# Replacements in a minibinder against an Oikopleura dioica UBC core protein

The target was a UBC core domain-containing protein from Oikopleura dioica, possibly a single domain of it.

Target sequence: MDVAGKRLQKEIQQLKKKPLDLIWAEPDPKNIKEWHYCFEGPKDTPYEGGFYHGLLKFPAEYPFKPPAIFMYTPNGRYKQNERICTSFSDFHPESWQSTQTISTVLVGLLSFMTEECPNAIGGMQMTKMERKKMAKESGAFNKRNSQFCKLFPYLLERM

Starting binder sequence: VRIPREGRTKFERSLLQAIEEQEEVFQEEYGGGDRNSPDVRFFLAFLAHHRRVLARLLRRRARR

Folding the sequences together gives this model.
Amino acid sequence: MDVAGKRLQKEIQQLKKKPLDLIWAEPDPKNIKEWHYCFEGPKDTPYEGGFYHGLLKFPAEYPFKPPAIFMYTPNGRYKQNERICTSFSDFHPESWQSTQTISTVLVGLLSFMTEECPNAIGGMQMTKMERKKMAKESGAFNKRNSQFCKLFPYLLERM
Amino acid sequence: VRIPREGRTKFERSLLQAIEEQEEVFQEEYGGGDRNSPDVRFFLAFLAHHRRVLARLLRRRARR
Repeated sequence: MDVAGKRLQKEIQQLKKKPLDLIWAEPDPKNIKEWHYCFEGPKDTPYEGGFYHGLLKFPAEYPFKPPAIFMYTPNGRYKQNERICTSFSDFHPESWQSTQTISTVLVGLLSFMTEECPNAIGGMQMTKMERKKMAKESGAFNKRNSQFCKLFPYLLERM
Repeated sequence: VRIPREGRTKFERSLLQAIEEQEEVFQEEYGGGDRNSPDVRFFLAFLAHHRRVLARLLRRRARR
């Protein structure tokens, strides 16, 4: 098992020991370098009640190079199916630190998602009403994805 | 940012967990180090961002 795989195995155990609130992450059982994540929209945000499925793709050089980050679920903040690289540039490759973990990356992604940033490259400027509508529809969207259902069966009853 | 244990929202708990995790890393790997180095600047920016989000959440609760 390479350096990236050994580090990711350690992070699996750390997430089991200290699980995050509002955030779930599961490796693809066929490829530990592909992790799926799911956010629950925080209370008092346009995302409340929503569940947002995305992907982390870890390079062979992880943790010395950052993962690629994607969002699948329509959300009105991050573009779907495109690499996320907007004002989230604090996680830009030149600023990446090998001490970052899946936990800190995902908390950073969720915290940035909740910020109002109207001119962010790679982001969207949908209204709060449109984002709330997408939150209500997110569960049905995720349930149509068989990989989501296989990886996050414990979330299906909540959406 | 200091948040009372009681009454914490789920979002506040996750933010605090990420802050605490990175504070431990900062102490172990960069304690007493050059504050202008890229590594230290990244940790300070990470902490500042998440502390700012927490402070905003706390101010919103206090205004209610």

All structures and binding effects described here were computed rather than measured.

## The two binder helices

The first trial introduced Q22L in helix 1, where Gln22 rested against the target's Thr104. Predicted binding improved, and the variant became the current lead. Leu22 kept that contact, probably suiting the threonine methyl group better than a polar amide did. The binder's Phe46 also gained contact with target Phe88, Gln100 and Gly108, while its Phe42 left Gln97 and Gln100.

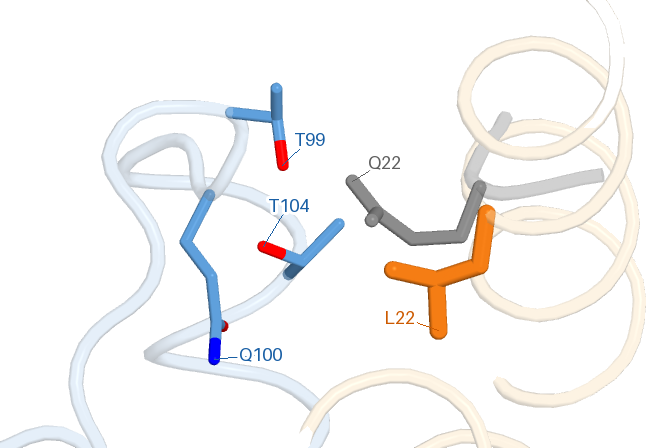
Q22L beside target Thr99, Gln100 and Thr104, with the old side chain gray, the new one orange and target residues blue. Dashes in these pictures mark polar contacts in a single prediction; the text counts only contacts that most of the models share.

H49R+R60K altered helix 2, where His49 hydrogen-bonded to target Ser111 and touched Phe112 and Glu115, and Arg60 grazed Asp44. When evaluated, the pair greatly hurt predicted binding. Arg49 retained Phe112 and formed a salt bridge with Glu115, while Lys60 still only grazed Asp44. The binder's residues 49 and 53 both lost contact with Ser111, a possible cause, although neither replacement could be blamed individually.

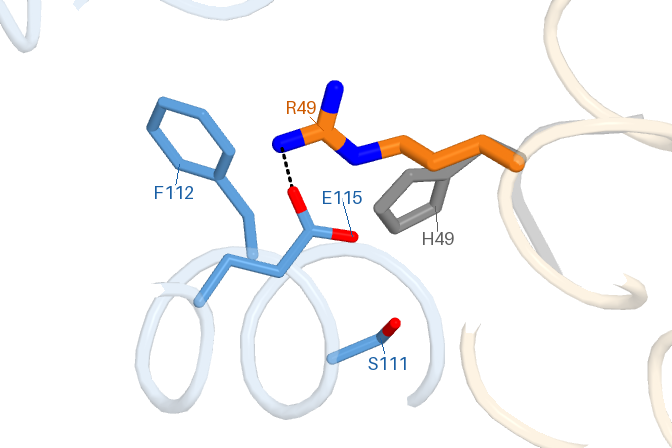
H49R with target Ser111, Phe112 and Glu115.

S14Y+R60H replaced Ser14, which hydrogen-bonded to the backbone of target Asp21, together with the marginally engaged Arg60. According to the prediction, this variant bound far worse than the current lead. It could not be placed reliably on the target. Tyrosine may have been too bulky so near the target backbone, but a contribution from His60 could not be excluded.

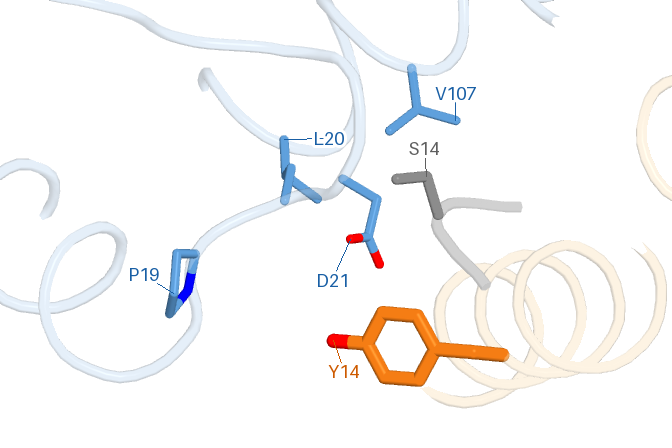
S14Y, laid onto the earlier design's pose, with target Pro19, Leu20, Asp21 and Val107.

R13H+F43L removed Arg13, which formed a salt bridge with target Asp21, and Phe43, which lay against Gln97. If both replacements were made, binding would probably be severely compromised. The modelled arrangement was too uncertain to yield contacts. Histidine is shorter than arginine and mostly uncharged, and leucine lacks a flat aromatic face, so either could have been responsible.

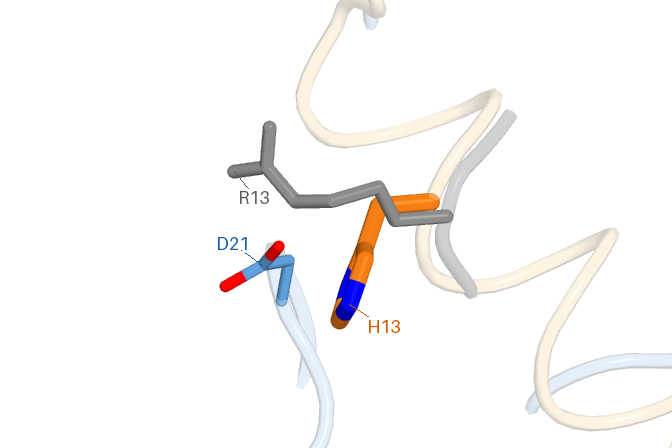
R13H beside target Asp21.

## The contacts around Leu22 and Ser111 of the target

F11N+F43N exchanged two aromatic residues for small amides. The binder's Phe11 had nestled among target Leu22, Pro42, Leu110, Ser111 and Thr114, and its Phe43 against Gln97. Predicted binding became much worse, and no dependable binding geometry emerged. Asparagine would be expected to fill the largely nonpolar site of Phe11 poorly, though the simultaneous loss of Phe43 confounded that reading.

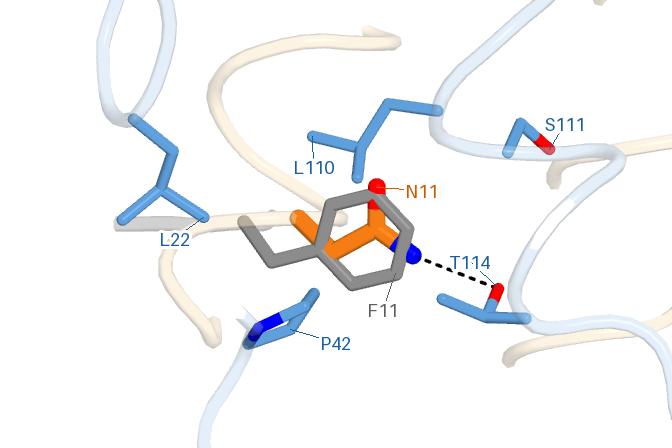
F11N among target Leu22, Pro42, Leu110, Ser111 and Thr114.

K10P+S14A concerned helix 1. Lys10 touched target Asp21 and Leu22 but lay near the like-charged Arg158, and Ser14 still bonded to the Asp21 backbone. Evaluation showed that the pair helped predicted binding, and it was carried forward. Pro10 kept both contacts without the positive charge, and Ala14 rested against Asp21 without a hydrogen bond. Relief of repulsion, proline's fit at the start of a helix and alanine's helical preference were all plausible, inseparable contributions.

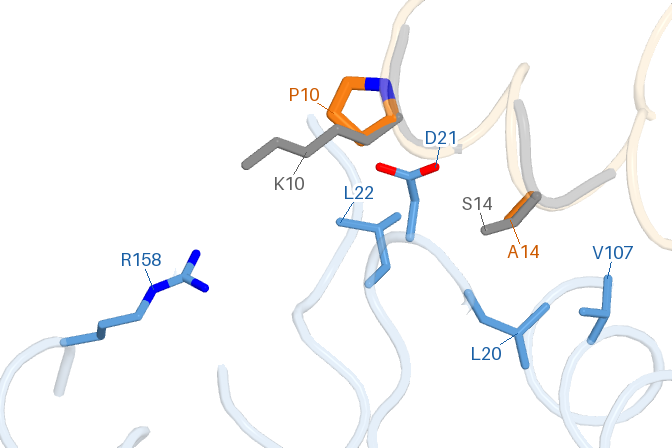
K10P+S14A with target Leu20, Asp21, Leu22, Val107 and Arg158.

F11K+F43L revisited Phe11, in its site between target Leu22 and Leu110, and Phe43, beside Gln97. The variant was predicted to bind far worse than the current lead. Again, its position on the target was unresolved. Burying a lysine charge among nonpolar groups is usually costly, but Leu43 had also appeared in an earlier unfavorable pair and might have shared the blame.

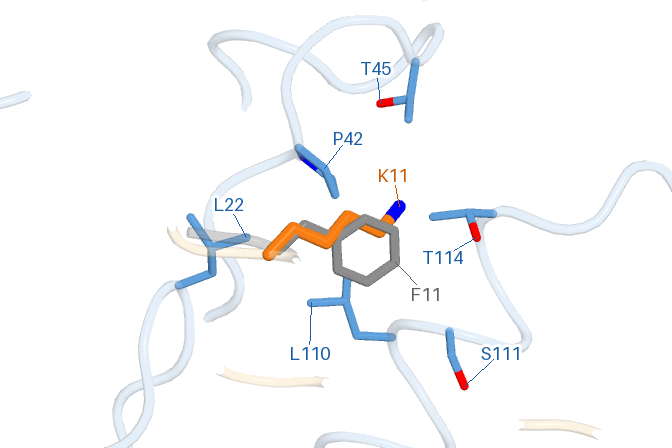
F11K, laid onto the earlier design's pose, with target Leu22, Pro42, Thr45, Leu110, Ser111 and Thr114.

V53H replaced a helix 2 valine that only brushed target Glu115. With this replacement, binding would probably be improved, and the variant became the current lead. His53 lay against target Ser111 and hydrogen-bonded to it, suggesting that the longer, polar side chain satisfied a hydroxyl in a way valine could not. The binder's Arg56 gained a salt bridge with Glu115, while Phe11 and His49 lost their packing with Ser111, and His49 its hydrogen bond to Glu115.

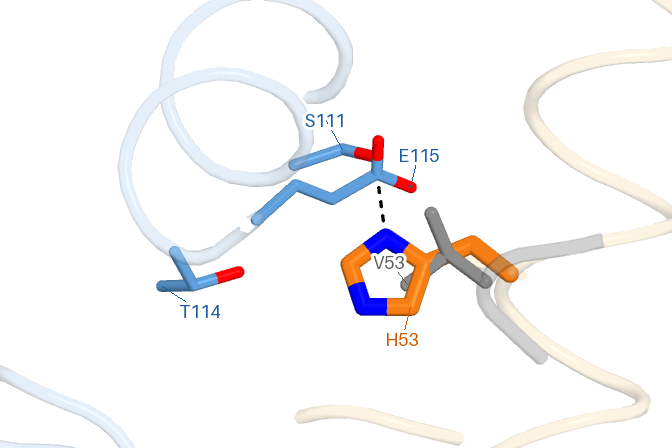
V53H with target Ser111, Thr114 and Glu115.

## Helix 2 and the binder's tail

F46L reduced the aromatic residue that spanned target Phe88, Gln100, Thr104 and Gly108. Predicted binding got worse. Leu46 reached only Gln100, and a new hydrogen bond from binder Tyr30 to target Gln97 did not compensate. The broad ring was probably needed to cover the surface left open by Gly108, which has no side chain.

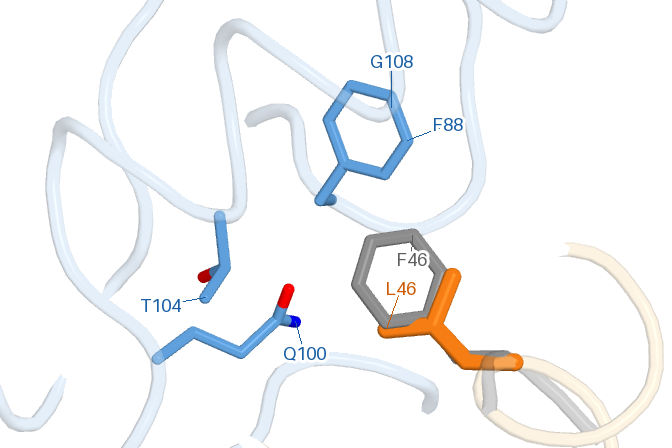
F46L with target Phe88, Gln100, Thr104 and Gly108.

H49R was then tried alone, at a histidine that hydrogen-bonded to target Ser111 and touched Glu115. On evaluation, it neither helped nor hurt predicted binding appreciably, and was not retained. Arg49 traded the hydrogen bond for a salt bridge with Glu115. His53, absent when H49R+R60K was tried, may have made the bond to Ser111 dispensable, so this result did not establish Lys60 as the earlier culprit.

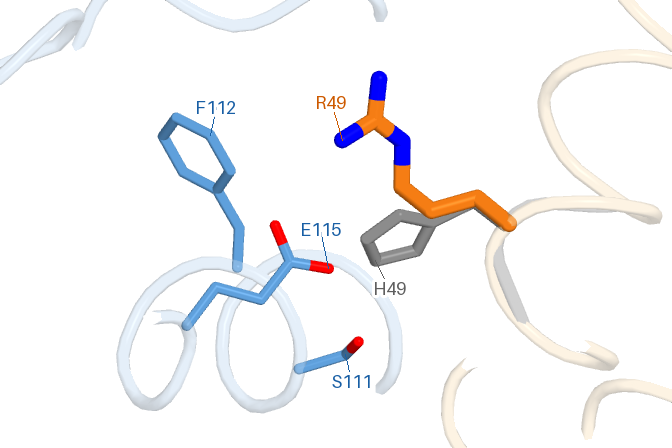
The single replacement H49R with target Ser111, Phe112 and Glu115.

R64Q neutralized the binder's terminal arginine, which formed a salt bridge with target Asp44. According to the prediction, the variant bound much as the current lead did, and the lead stood. Gln64 had no persistent partner on the target. An exposed ion pair at a mobile chain end presumably contributed little.

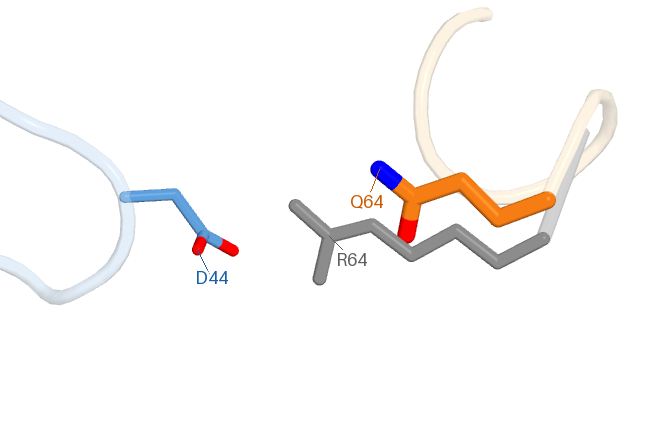
R64Q beside target Asp44.

## Helix 1 and its neighbors

P10E+F46L replaced Pro10, which lay against target Asp21 and Leu22, along with Phe46 in its site over Thr104 and Gly108. Were both made, binding would probably be heavily compromised. Leu46 again retained only Gln100, while Glu10 kept the proline's contacts but brought negative charge near target Asp21 and Glu40. Because F46L alone had cost less in the same lead, the additional penalty likely came from position 10, through repulsion or the loss of proline's rigidity.

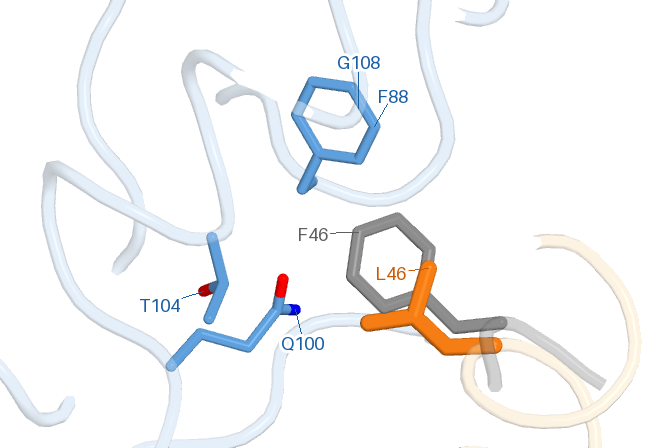
F46L, from the P10E+F46L variant, with target Phe88, Gln100, Thr104 and Gly108.

A18L enlarged an alanine that sat against target Val107. Predicted binding became far worse. Leu18 touched both Val107 and Thr104, but despite some gains elsewhere, binder Gln17 lost target Leu20, Glu21 lost its hydrogen bond to Thr101, and Phe46 lost Thr104. The larger side chain seemed to act as a wedge, displacing its neighbors from a closely fitted surface.

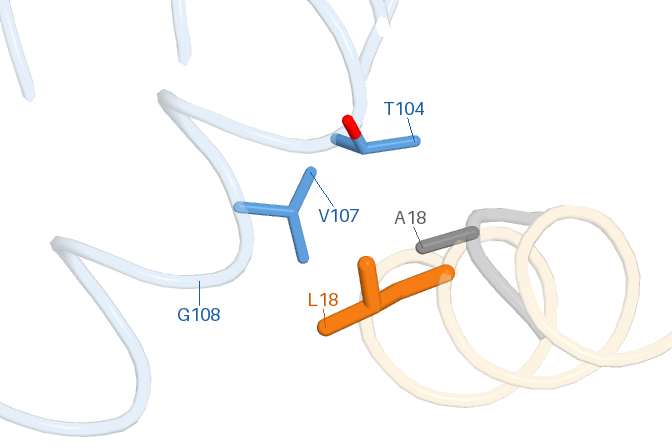
A18L with target Thr104, Val107 and Gly108.

R13N+F43S shortened both Arg13, the salt-bridge partner of target Asp21, and Phe43, the neighbor of Gln97. In the evaluation, the pair greatly harmed predicted binding. Asn13 still hydrogen-bonded to Asp21 but offered no countercharge, and Ser43 scarcely reached Gln97, which binder Phe42 now touched. Either loss could have mattered, since neither position was ever varied alone.

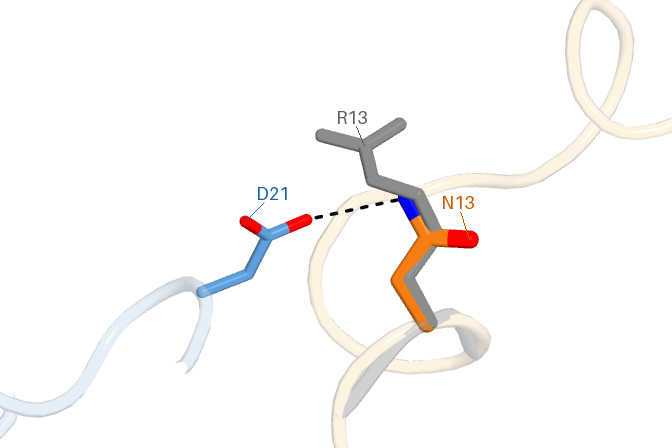
R13N beside target Asp21.

L15M replaced a leucine that made only glancing contact with target Val107 and Ser111. This variant was predicted to bind much worse than the current lead. Met15 and the binder's Phe11 now pressed against Ser111, while His49 lost its hydrogen bond there and Phe46 lost Thr104 and Gly108. The longer side chain may have disturbed the seating of helix 2, indicating that a residue with little direct contact could still shape the interface.

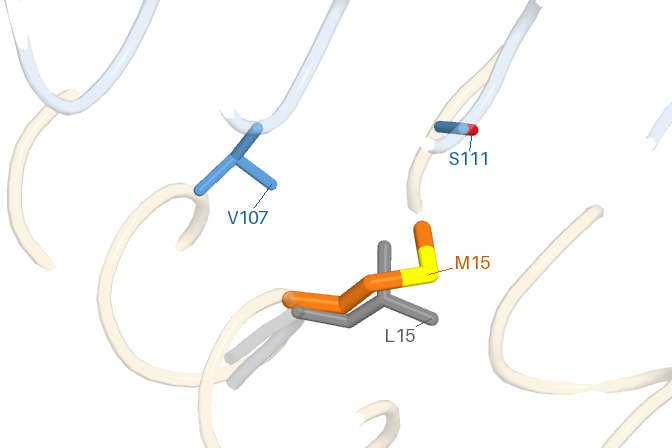
L15M with target Val107 and Ser111.

## The loop between the helices

G33R replaced a loop glycine that had no lasting contact with the target. If it were made, binding would probably be improved, and the variant was adopted. Arg33 did not engage the target either, so its own contacts did not explain the gain. However, binder Tyr30 now hydrogen-bonded to target Gln97 and Thr99, while the Phe42 contact with Glu94 and the Arg56 bridge to Glu115 disappeared. Removing a flexible glycine may have steadied the loop.

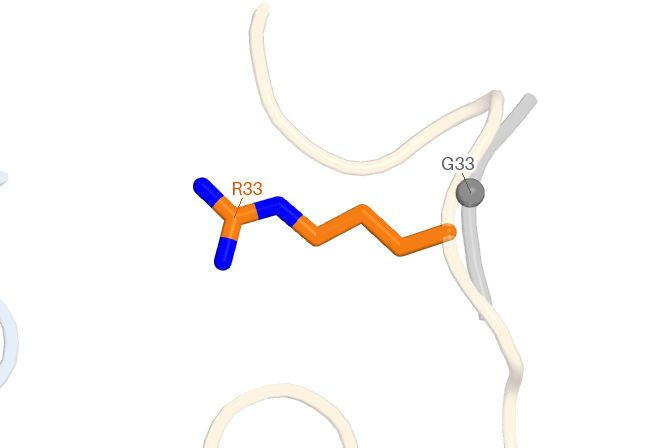
G33R, with no target residue close enough to be drawn.

## The resulting interface

The best design overall carried K10P+S14A+Q22L+G33R+V53H. It was predicted to bind far better than the starting design, with a confidently modelled interface.

Final binder sequence: VRIPREGRTPFERALLQAIEELEEVFQEEYGGRDRNSPDVRFFLAFLAHHRRHLARLLRRRARR

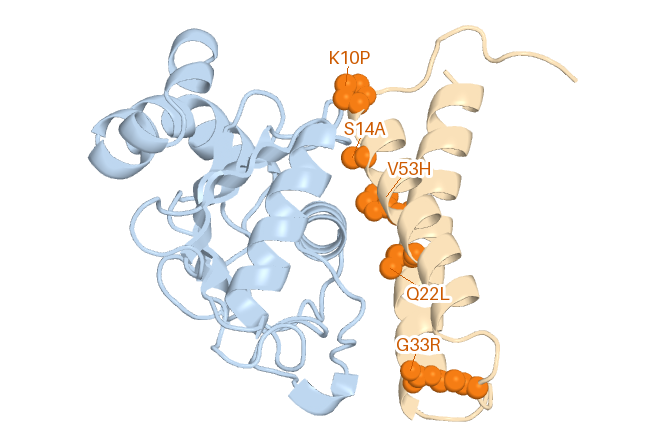
The final complex, with the target pale blue, the binder pale orange and side chains that differ from the start as orange spheres.

The predictions favored a binder anchored by large nonpolar side chains: Phe46 over target Phe88, Gln100, Thr104 and Gly108, and Phe11 among Leu22, Pro42, Leu110 and Thr114. Only Phe46 was tested alone, and the case for Phe11, for Phe43 beside Gln97 and for positively charged Arg13 opposite Asp21 rested on paired replacements. Around these anchors, the preferred binder residues were leucine at 22 against target Thr104, leucine at 15, small residues at 14 and 18, and uncharged proline at 10. Histidine at 53 suited target Ser111, and with it present, binder position 49 accepted histidine or arginine. Arginine was preferred to glycine at 33, perhaps by positioning Tyr30, whereas the terminal salt bridge appeared dispensable.

The predictions argued against shrinking the aromatic residues, placing charge at binder positions 10 or 11, and adding bulk or length at 14, 15 or 18, where a new contact could cost the established ones around it.